User: The target is a bacterial acylphosphatase.

Target sequence: MVTRQRIIFQGRVQGVGFRARTSMIASYYAITGWVRNEPDGTVMLEAQGDEQTLDKFLDELRRKTSGLVEREIHAHVRTVKDESTFEIVSTLHSKTQW

Starting nanobody sequence: QVQLQESGGGLVQAGGSLRLSCTTSGFTSNNYAVSWFRQAPGEEREFVGAIFLVFGSTYYADSVKGRFTISRDNAKNTFYLQMNSLKTEDTAVYYCAAGRLVRNIFVMNETPDYWGQGTQVTVSS

This is the structural model for those sequences.
């Protein structure tokens, strides 16, 4: 069963290699999505894959980021069709013309 | 047993401000989040924002970010939702709620354990 979760990490999560760690760990799992620093100092993760694979990925991430995260804020979100990668993406600070 | 009661609802013009109160009792630890939800007629209940008792940090839904602020009084029994720059789409029944945190995880679309009765906010143009 494929699901997608959005997770916002609060804590000492920016400027500490959090996104790089997340991407490295994600490379060992059959998941897609992205991780991004937010202007408010949090890190936002969206991860998609089989529910059990996502759970294992998140458990590993928690072990490898122990002491950095004070709180996780979760939401289930709609899956993204044809997503094939896991990426580190740039922070969006203000509205940009696209 | 955690108990919550909202007050401060009413009629306000668009662009105006309103402060809701949530009087609480029965917290046995700091491992709780106090959150605000709202529900307009015919709509699903929507998360508005939360305050976390351990460190006092907050989190807000995108629809209210920058306009609404959650705070806690010095006596620690009352939580406030300050609503500024109100819009007609903010019209709803507002609820305060509380739930225990497990492993410091908050899930926005899960139902908290304890709820107030709700207070009506109506924003007119």
């Amino acid at each position: 069963m494929v699901t997608r979760q959005r997770i916002i990490f609060q804590g000492r999560v920016q400027g500490v290699g959090f996104r790089a760690r997340t991407s490295m760990i994600a490379s060992y799992y059959a998941i897609t999505g992205w991780v991004r620093n937010e202007p408010d100092g949090t890190v936002m993760l969206e991860a998609q894959g089989d529910e059990q694979t996502l759970d294992k990925f998140l458990d590993e991430l928690r072990r490898k980021t122990s002491g950095l995260v004070e709180r996780e804020i979760h939401a289930h979100v709609r899956t993204v069709k044809d997503e094939s990668t896991f990426e580190i993406v740039s922070t969006l600070h203000s509205k940009t013309q696209w | 047993q955690v108990q919550l009661q909202e007050s401060g609802g009413g009629l306000v013009q668009a662009g105006g401000s309103l402060r809701l109160s949530c009087t609480t009792s029965g917290f046995t630890s700091n491992n709780y989040a106090v959150s605000w939800f709202r529900q307009a007629p015919g709509e699903e209940r929507e998360f508005v924002g939360a305050i976390f008792l351990v460190f006092g940090s907050t989190y807000y839904a995108d629809s209210v970010k920058g306009r609404f602020t959650i705070s806690r009084d010095n006596a620690k029994n009352t939580f406030y939702l300050q609503m500024n720059s109100l819009k007609t789409e903010d019209t709803a029944v507002y609820y305060c709620a509380a739930g225990r945190l497990v492993r410091n995880i908050f899930v926005m679309n899960e139902t908290p354990d304890y709820w107030g009765q709700g207070t009506q906010v109506t924003v007119s143009s």

All structures and changes in binding here are predicted rather than measured.

Numbering sequentially along each chain, what does Val107Thr do in the binder's CDR3?

Advisor: The starting design has no reliable pose, so Val107 has no known partners. The mutant is predicted to bind worse. Threonine swaps a methyl for a hydroxyl, but its placement is also uncertain, and no contacts explain the loss.

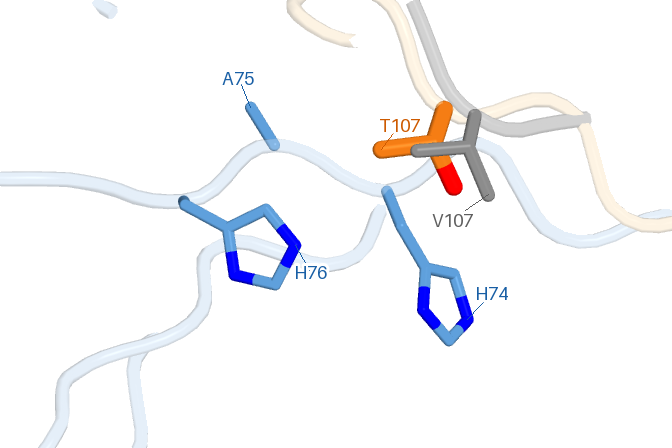
Val107Thr, with the old side chain in gray, the new one in orange, and target His74, Ala75 and His76 in blue. The close-ups each come from a single predicted structure, whose polar contacts are dashed; a bond that most other predictions lack is treated as absent in the text.

User: What about Ser57Asp/Val107His, spanning CDR2 and CDR3?

Advisor: Neither original residue can be placed with confidence. This pair is predicted to bind worse than the start. It adds a charge and a bulky polar ring without settling the pose.

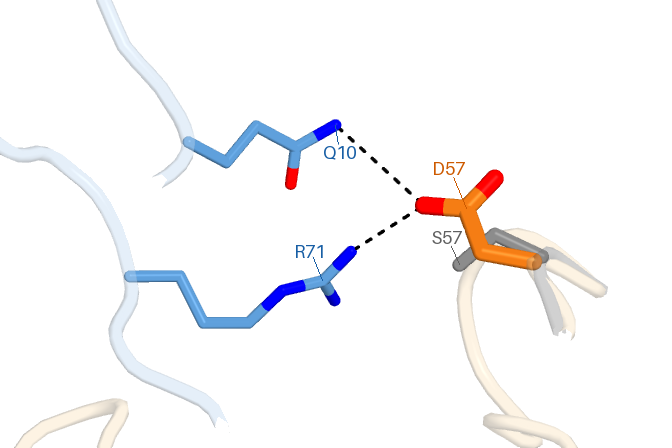
Ser57Asp near target Gln10 and Arg71, with the old binder overlaid on the new pose.

User: And Phe55Arg/Phe106His?

Advisor: What these CDR2 and CDR3 phenylalanines touch is unclear. Replacing both with polar residues gives worse predicted binding than the start, with no dependable structure to show why.

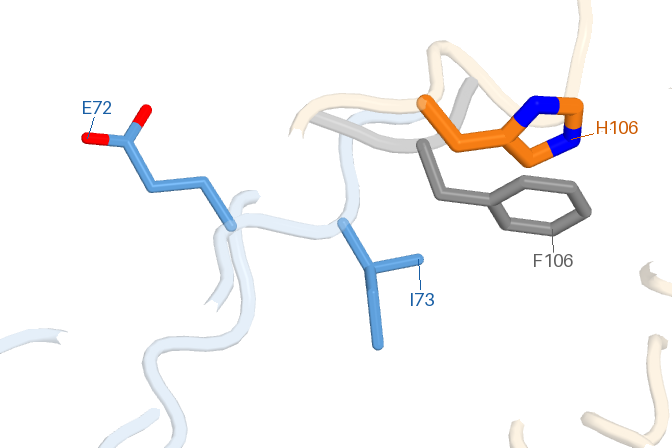
Phe106His beside target Glu72 and Ile73.

User: How does Thr58Leu in CDR2 fare?

Advisor: Thr58 has no established contacts. With the larger, nonpolar leucine, the nanobody is predicted to bind worse, for reasons its uncertain pose leaves open. The start remains the running best.

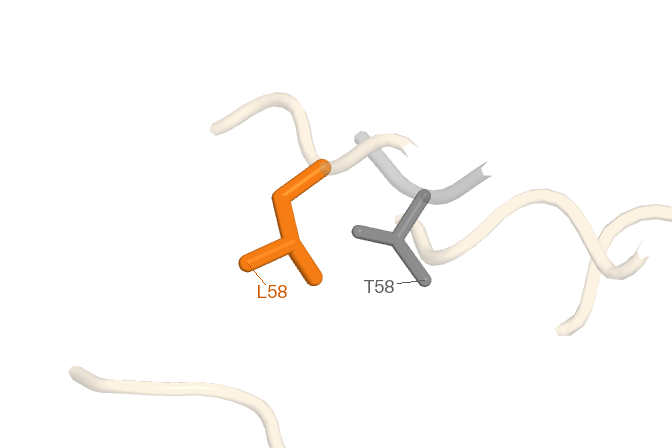
Thr58Leu, with no target residue near enough to draw.

User: What happens with Ser57Gln/Phe106Gln?

Advisor: The partners of both residues are unresolved. Compared with the start, this mutant is predicted to bind worse. Both glutamines offer hydrogen-bonding groups, but no trustworthy pose emerges.

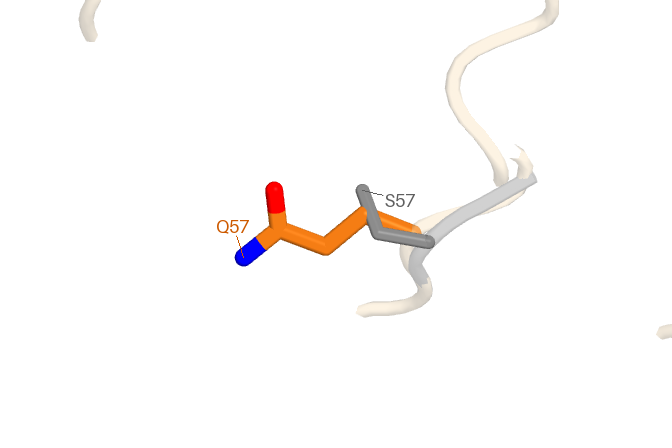
Ser57Gln, with the old binder overlaid on the new pose and no target residue in range.

User: What about Val54Ser/Ser57His, both in CDR2?

Advisor: Neither starting residue has assignable contacts. The mutant is predicted to bind better and becomes the running best. It has a defined pose, in which Ser54 hydrogen-bonds to target Arg71 and His57 grazes target Gln10. Valine's side chain cannot make that bond, which may explain the gain, though neither replacement is tested alone.

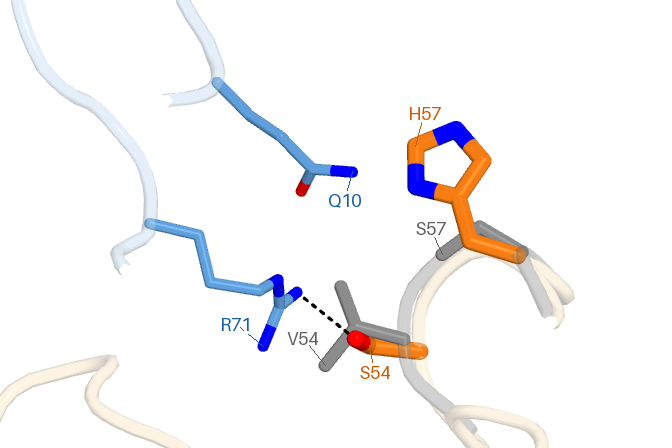
Val54Ser/Ser57His with target Gln10 and Arg71, the old binder overlaid on the new pose.

User: From there, what does Tyr59Asn/Met108Gln do?

Advisor: Tyr59 in CDR2 rests against target Ile8 and Ile73 and hydrogen-bonds to Gln10. Met108 in CDR3 covers target Ile73 and Ala75 and pairs its backbone with that of His74. The mutant is predicted to bind far worse, and its pose becomes uncertain. Polar amides probably suit this hydrophobic patch poorly.

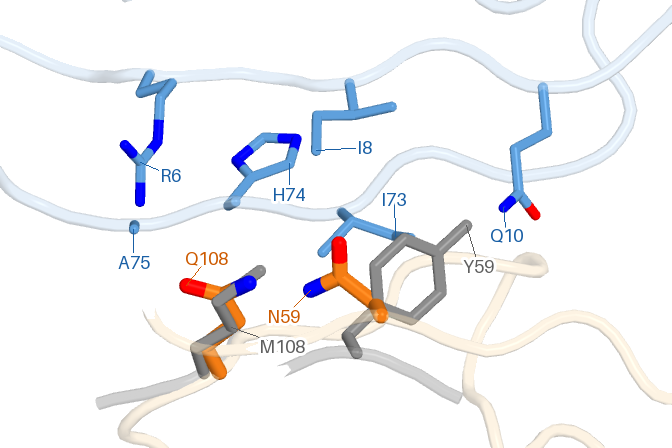
Tyr59Asn/Met108Gln among target Ile8, Gln10, Ile73, His74 and Ala75.

User: And Phe106Arg/Asn109Thr in CDR3?

Advisor: Phe106 forms backbone hydrogen bonds with target Glu72 and His74 and leans on Ile73, while Asn109 bonds to the backbone of target His76. Predicted binding is far worse than for the running best, and no reliable pose remains. A charge beside the target's isoleucine may disturb the strand pairing, though Thr109 could also contribute.

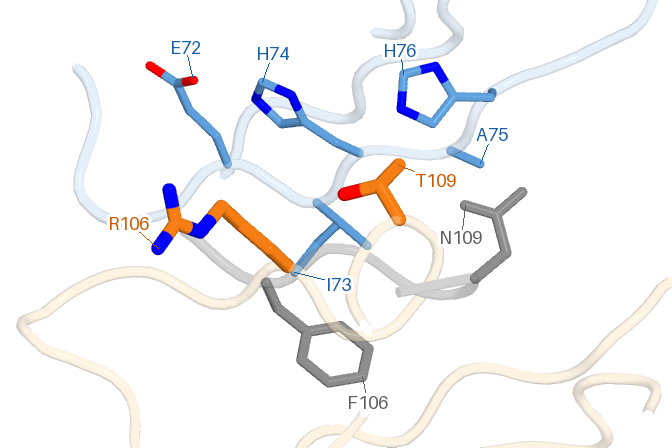
Phe106Arg/Asn109Thr overlaid on the earlier pose, along target Glu72 to His76.

User: What about Phe106Met/Val107Ser?

Advisor: Phe106 lies along that same strand, and Val107 sits against target His74. This mutant is predicted to bind far worse and cannot be placed confidently. A flexible methionine and a small serine may hold the loop less firmly in an extended shape.

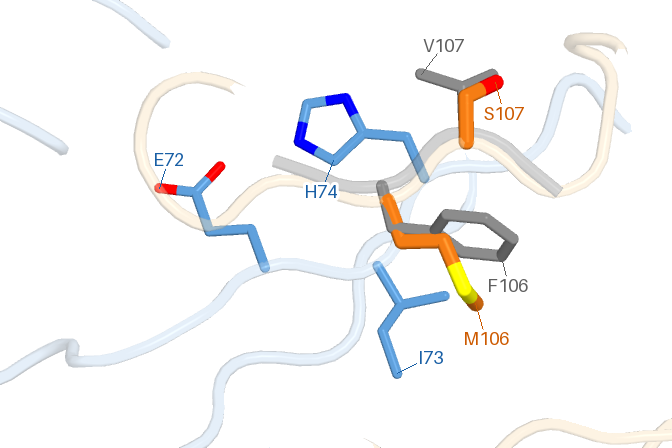
Phe106Met/Val107Ser beside target Glu72, Ile73 and His74.

User: What does Phe55Asp do?

Advisor: Phe55 lies against target Arg71. With aspartate there, the nanobody is predicted to bind better, and the replacement joins the running best. Asp55 forms a salt bridge with Arg71, and binder Leu101 now touches that arginine too. These gains seem to outweigh the nearby negative charge of target Glu70.

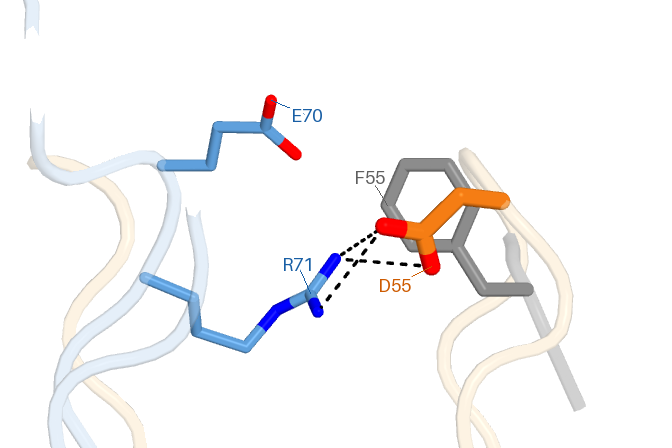
Phe55Asp with target Glu70 and Arg71.

User: How about Asp55Gly/Val107Leu?

Advisor: Asp55 pairs with target Arg71 near Glu70, and Val107 contacts target His74. The mutant is predicted to bind far worse, with no clear pose. Glycine cannot keep the salt bridge, and leucine may fit less well than the compact valine.

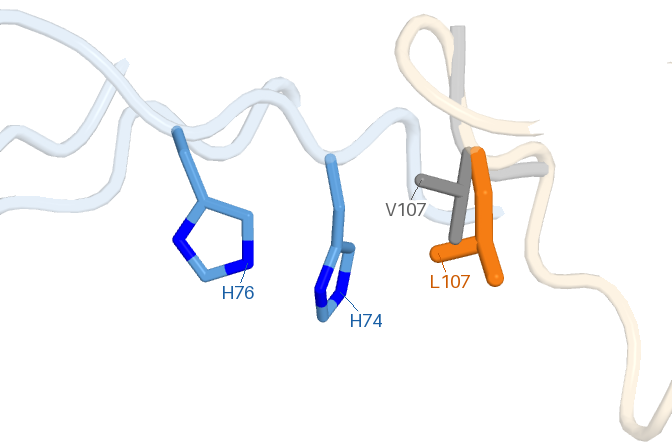
Val107Leu near target His74 and His76.

User: And Asn104Tyr in CDR3?

Advisor: Asn104 shares a backbone hydrogen bond with target Glu72. This replacement alone makes predicted binding far worse and leaves the pose unresolved. Since the contact runs through the backbone, the large ring probably crowds the site or alters the loop's shape.

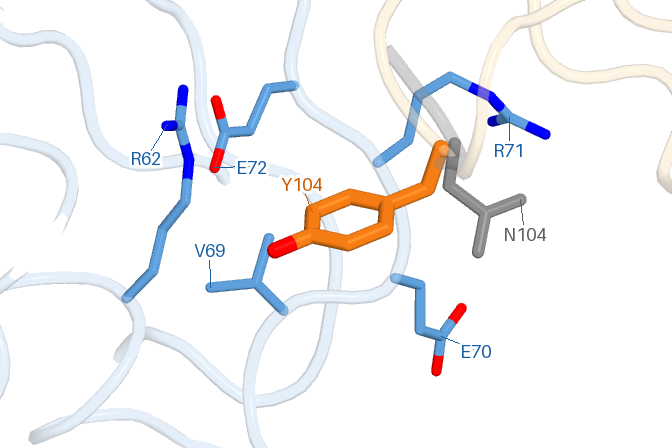
Asn104Tyr with target Arg62 and Val69 to Glu72.

User: What happens with Tyr59Trp/Asn104Asp?

Advisor: In the running best, Tyr59 touches target Ile8 and Ile73, and Asn104 bonds to target Glu72. The pair is predicted to bind worse. Both new residues keep those contacts, but binder Leu101 leaves target Arg71, and binder Asp55 is no longer near target Glu70. These mixed changes do not clearly explain the loss.

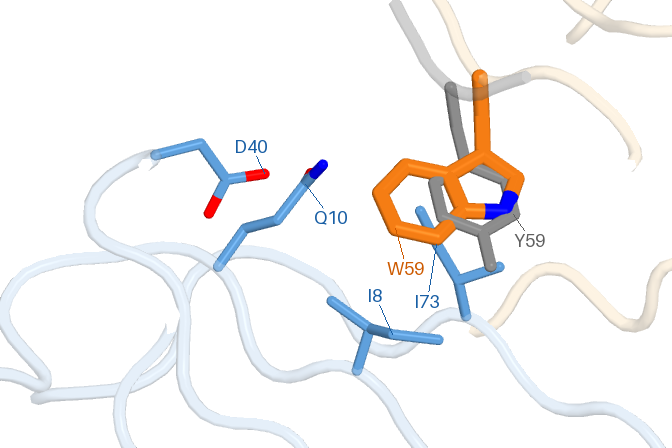
Tyr59Trp among target Ile8, Gln10, Asp40 and Ile73.

User: What about Tyr59Pro/Asn109Asp?

Advisor: Tyr59 rests on the two target isoleucines, while Asn109 now only brushes target His76. This mutant is predicted to bind far better and becomes the running best. Asp109 hydrogen-bonds to His76, and Pro59 makes no consistent contact. The new bond may anchor CDR3, or proline may stiffen CDR2, but their effects cannot be separated. Leu101 again leaves target Arg71 and Asp55 leaves target Glu70, as in the previous mutant, so those shifts alone are unlikely to explain the gain.

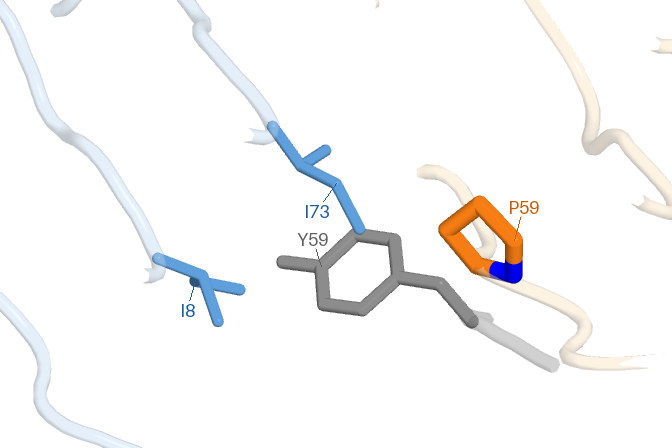
Tyr59Pro with target Ile8 and Ile73.

User: On that background, what does Ile105Lys/Asp109Glu do?

Advisor: Ile105 in CDR3 lies across target Glu72 and His74, and Asp109 bonds to target His76. The mutant is predicted to bind far worse, and the pose shifts. Lys105 still touches His74 but approaches target Arg62, which probably repels it. The longer Glu109 rests on target Ala75 and His76 and bonds to the latter's backbone, perhaps a poorer arrangement.

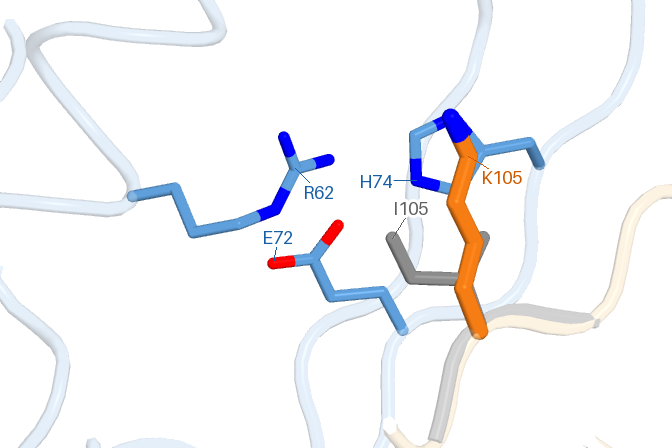
Ile105Lys with target Arg62, Glu72 and His74.

User: And Asn104Leu/Phe106Leu?

Advisor: Both residues pair with the target's backbone, Asn104 at Glu72 and Phe106 at Glu72 and His74. With two leucines, predicted binding is far worse and the pose is uncertain. The original side chains may help shape the loop for that pairing.

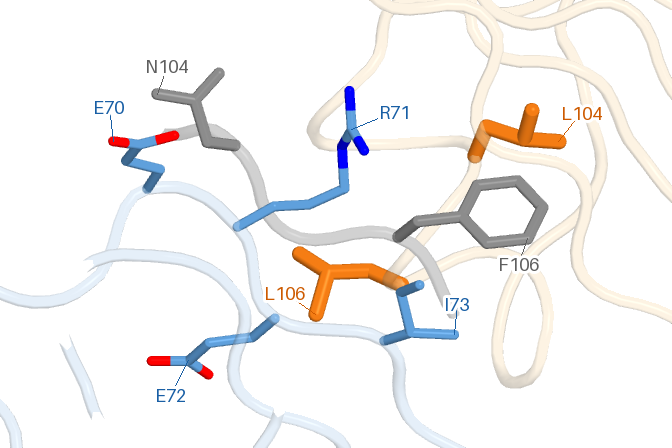
Asn104Leu/Phe106Leu overlaid on the earlier pose, along target Glu70 to Ile73.

User: How does His57Asn fare?

Advisor: His57 lies against target Gln10 and hydrogen-bonds to it. The mutant is predicted to bind about as well as the running best, which keeps histidine. Asn57 retains the hydrogen bond without the packing, suggesting that the ring adds little.

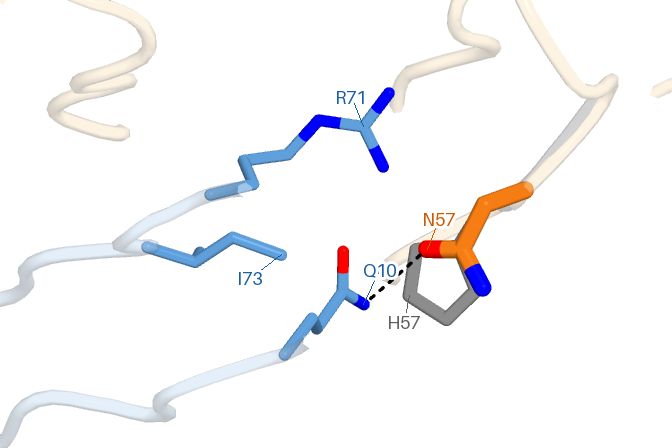
His57Asn near target Gln10, Arg71 and Ile73.

User: What about Asn104Gln/Val107Ser?

Advisor: Asn104 pairs with target Glu72, and Val107 sits on target His74. This mutant is predicted to bind far worse, with no dependable pose. Serine offers less packing surface, and glutamine's extra length may disturb the loop, so either could be responsible.

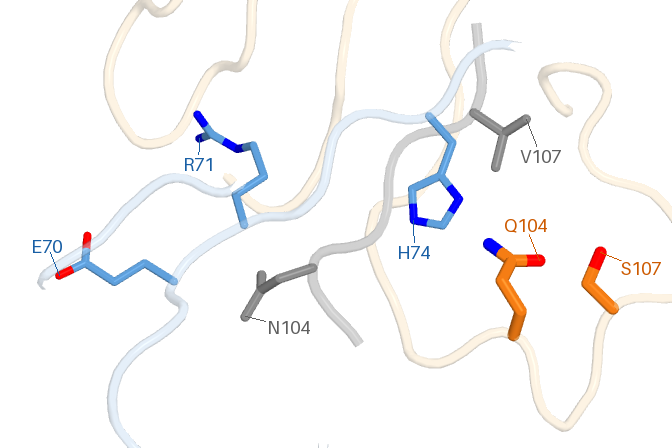
Asn104Gln/Val107Ser overlaid on the earlier pose, with target Glu70, Arg71 and His74.

User: Which design ranks best overall, and what does this target want from a binder?

Advisor: The best design is: QVQLQESGGGLVQAGGSLRLSCTTSGFTSNNYAVSWFRQAPGEEREFVGAIFLSDGHTPYADSVKGRFTISRDNAKNTFYLQMNSLKTEDTAVYYCAAGRLVRNIFVMDETPDYWGQGTQVTVSS

It carries Val54Ser/Phe55Asp/Ser57His/Tyr59Pro/Asn109Asp and is predicted to bind far better than the start, with a moderately confident interface.

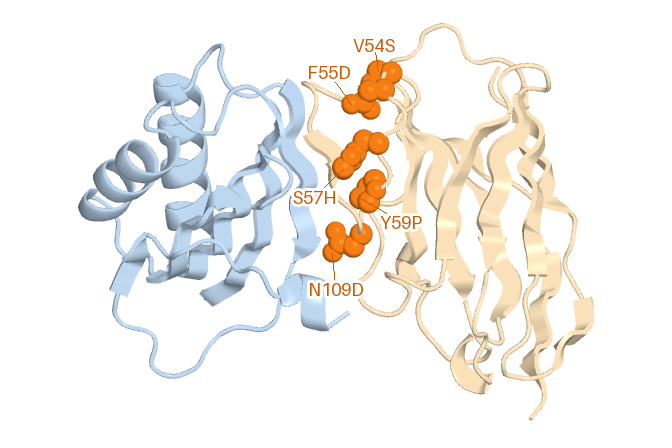
The final complex, with the target pale blue, the binder pale orange and side chains that differ from the start as orange spheres.

The predictions favor a CDR3 that runs along the target strand from Glu72 to His76, with backbone hydrogen bonds from binder Asn104, Phe106 and Met108. Hydrophobic side chains flank this pairing: Ile105 and Val107 on target His74, and Met108 on target Ile73. Binder Asp109 adds a hydrogen bond to target His76, although its gain appears only together with Pro59.

In CDR2, they favor a small hydroxyl at 54 and an acid at 55, both facing target Arg71, and a hydrogen-bonding histidine or asparagine at 57 for target Gln10. Position 59 needs no aromatic ring. Binder Phe52 rests on target Arg71 and Ile73, and framework Asp62 forms a salt bridge with target Arg6, but neither is varied here.

The predictions argue against a bulky ring at 104. From paired replacements, and so less certainly, they also argue against a positive charge at 105, a polar residue at 108, and replacing Phe106 or Val107.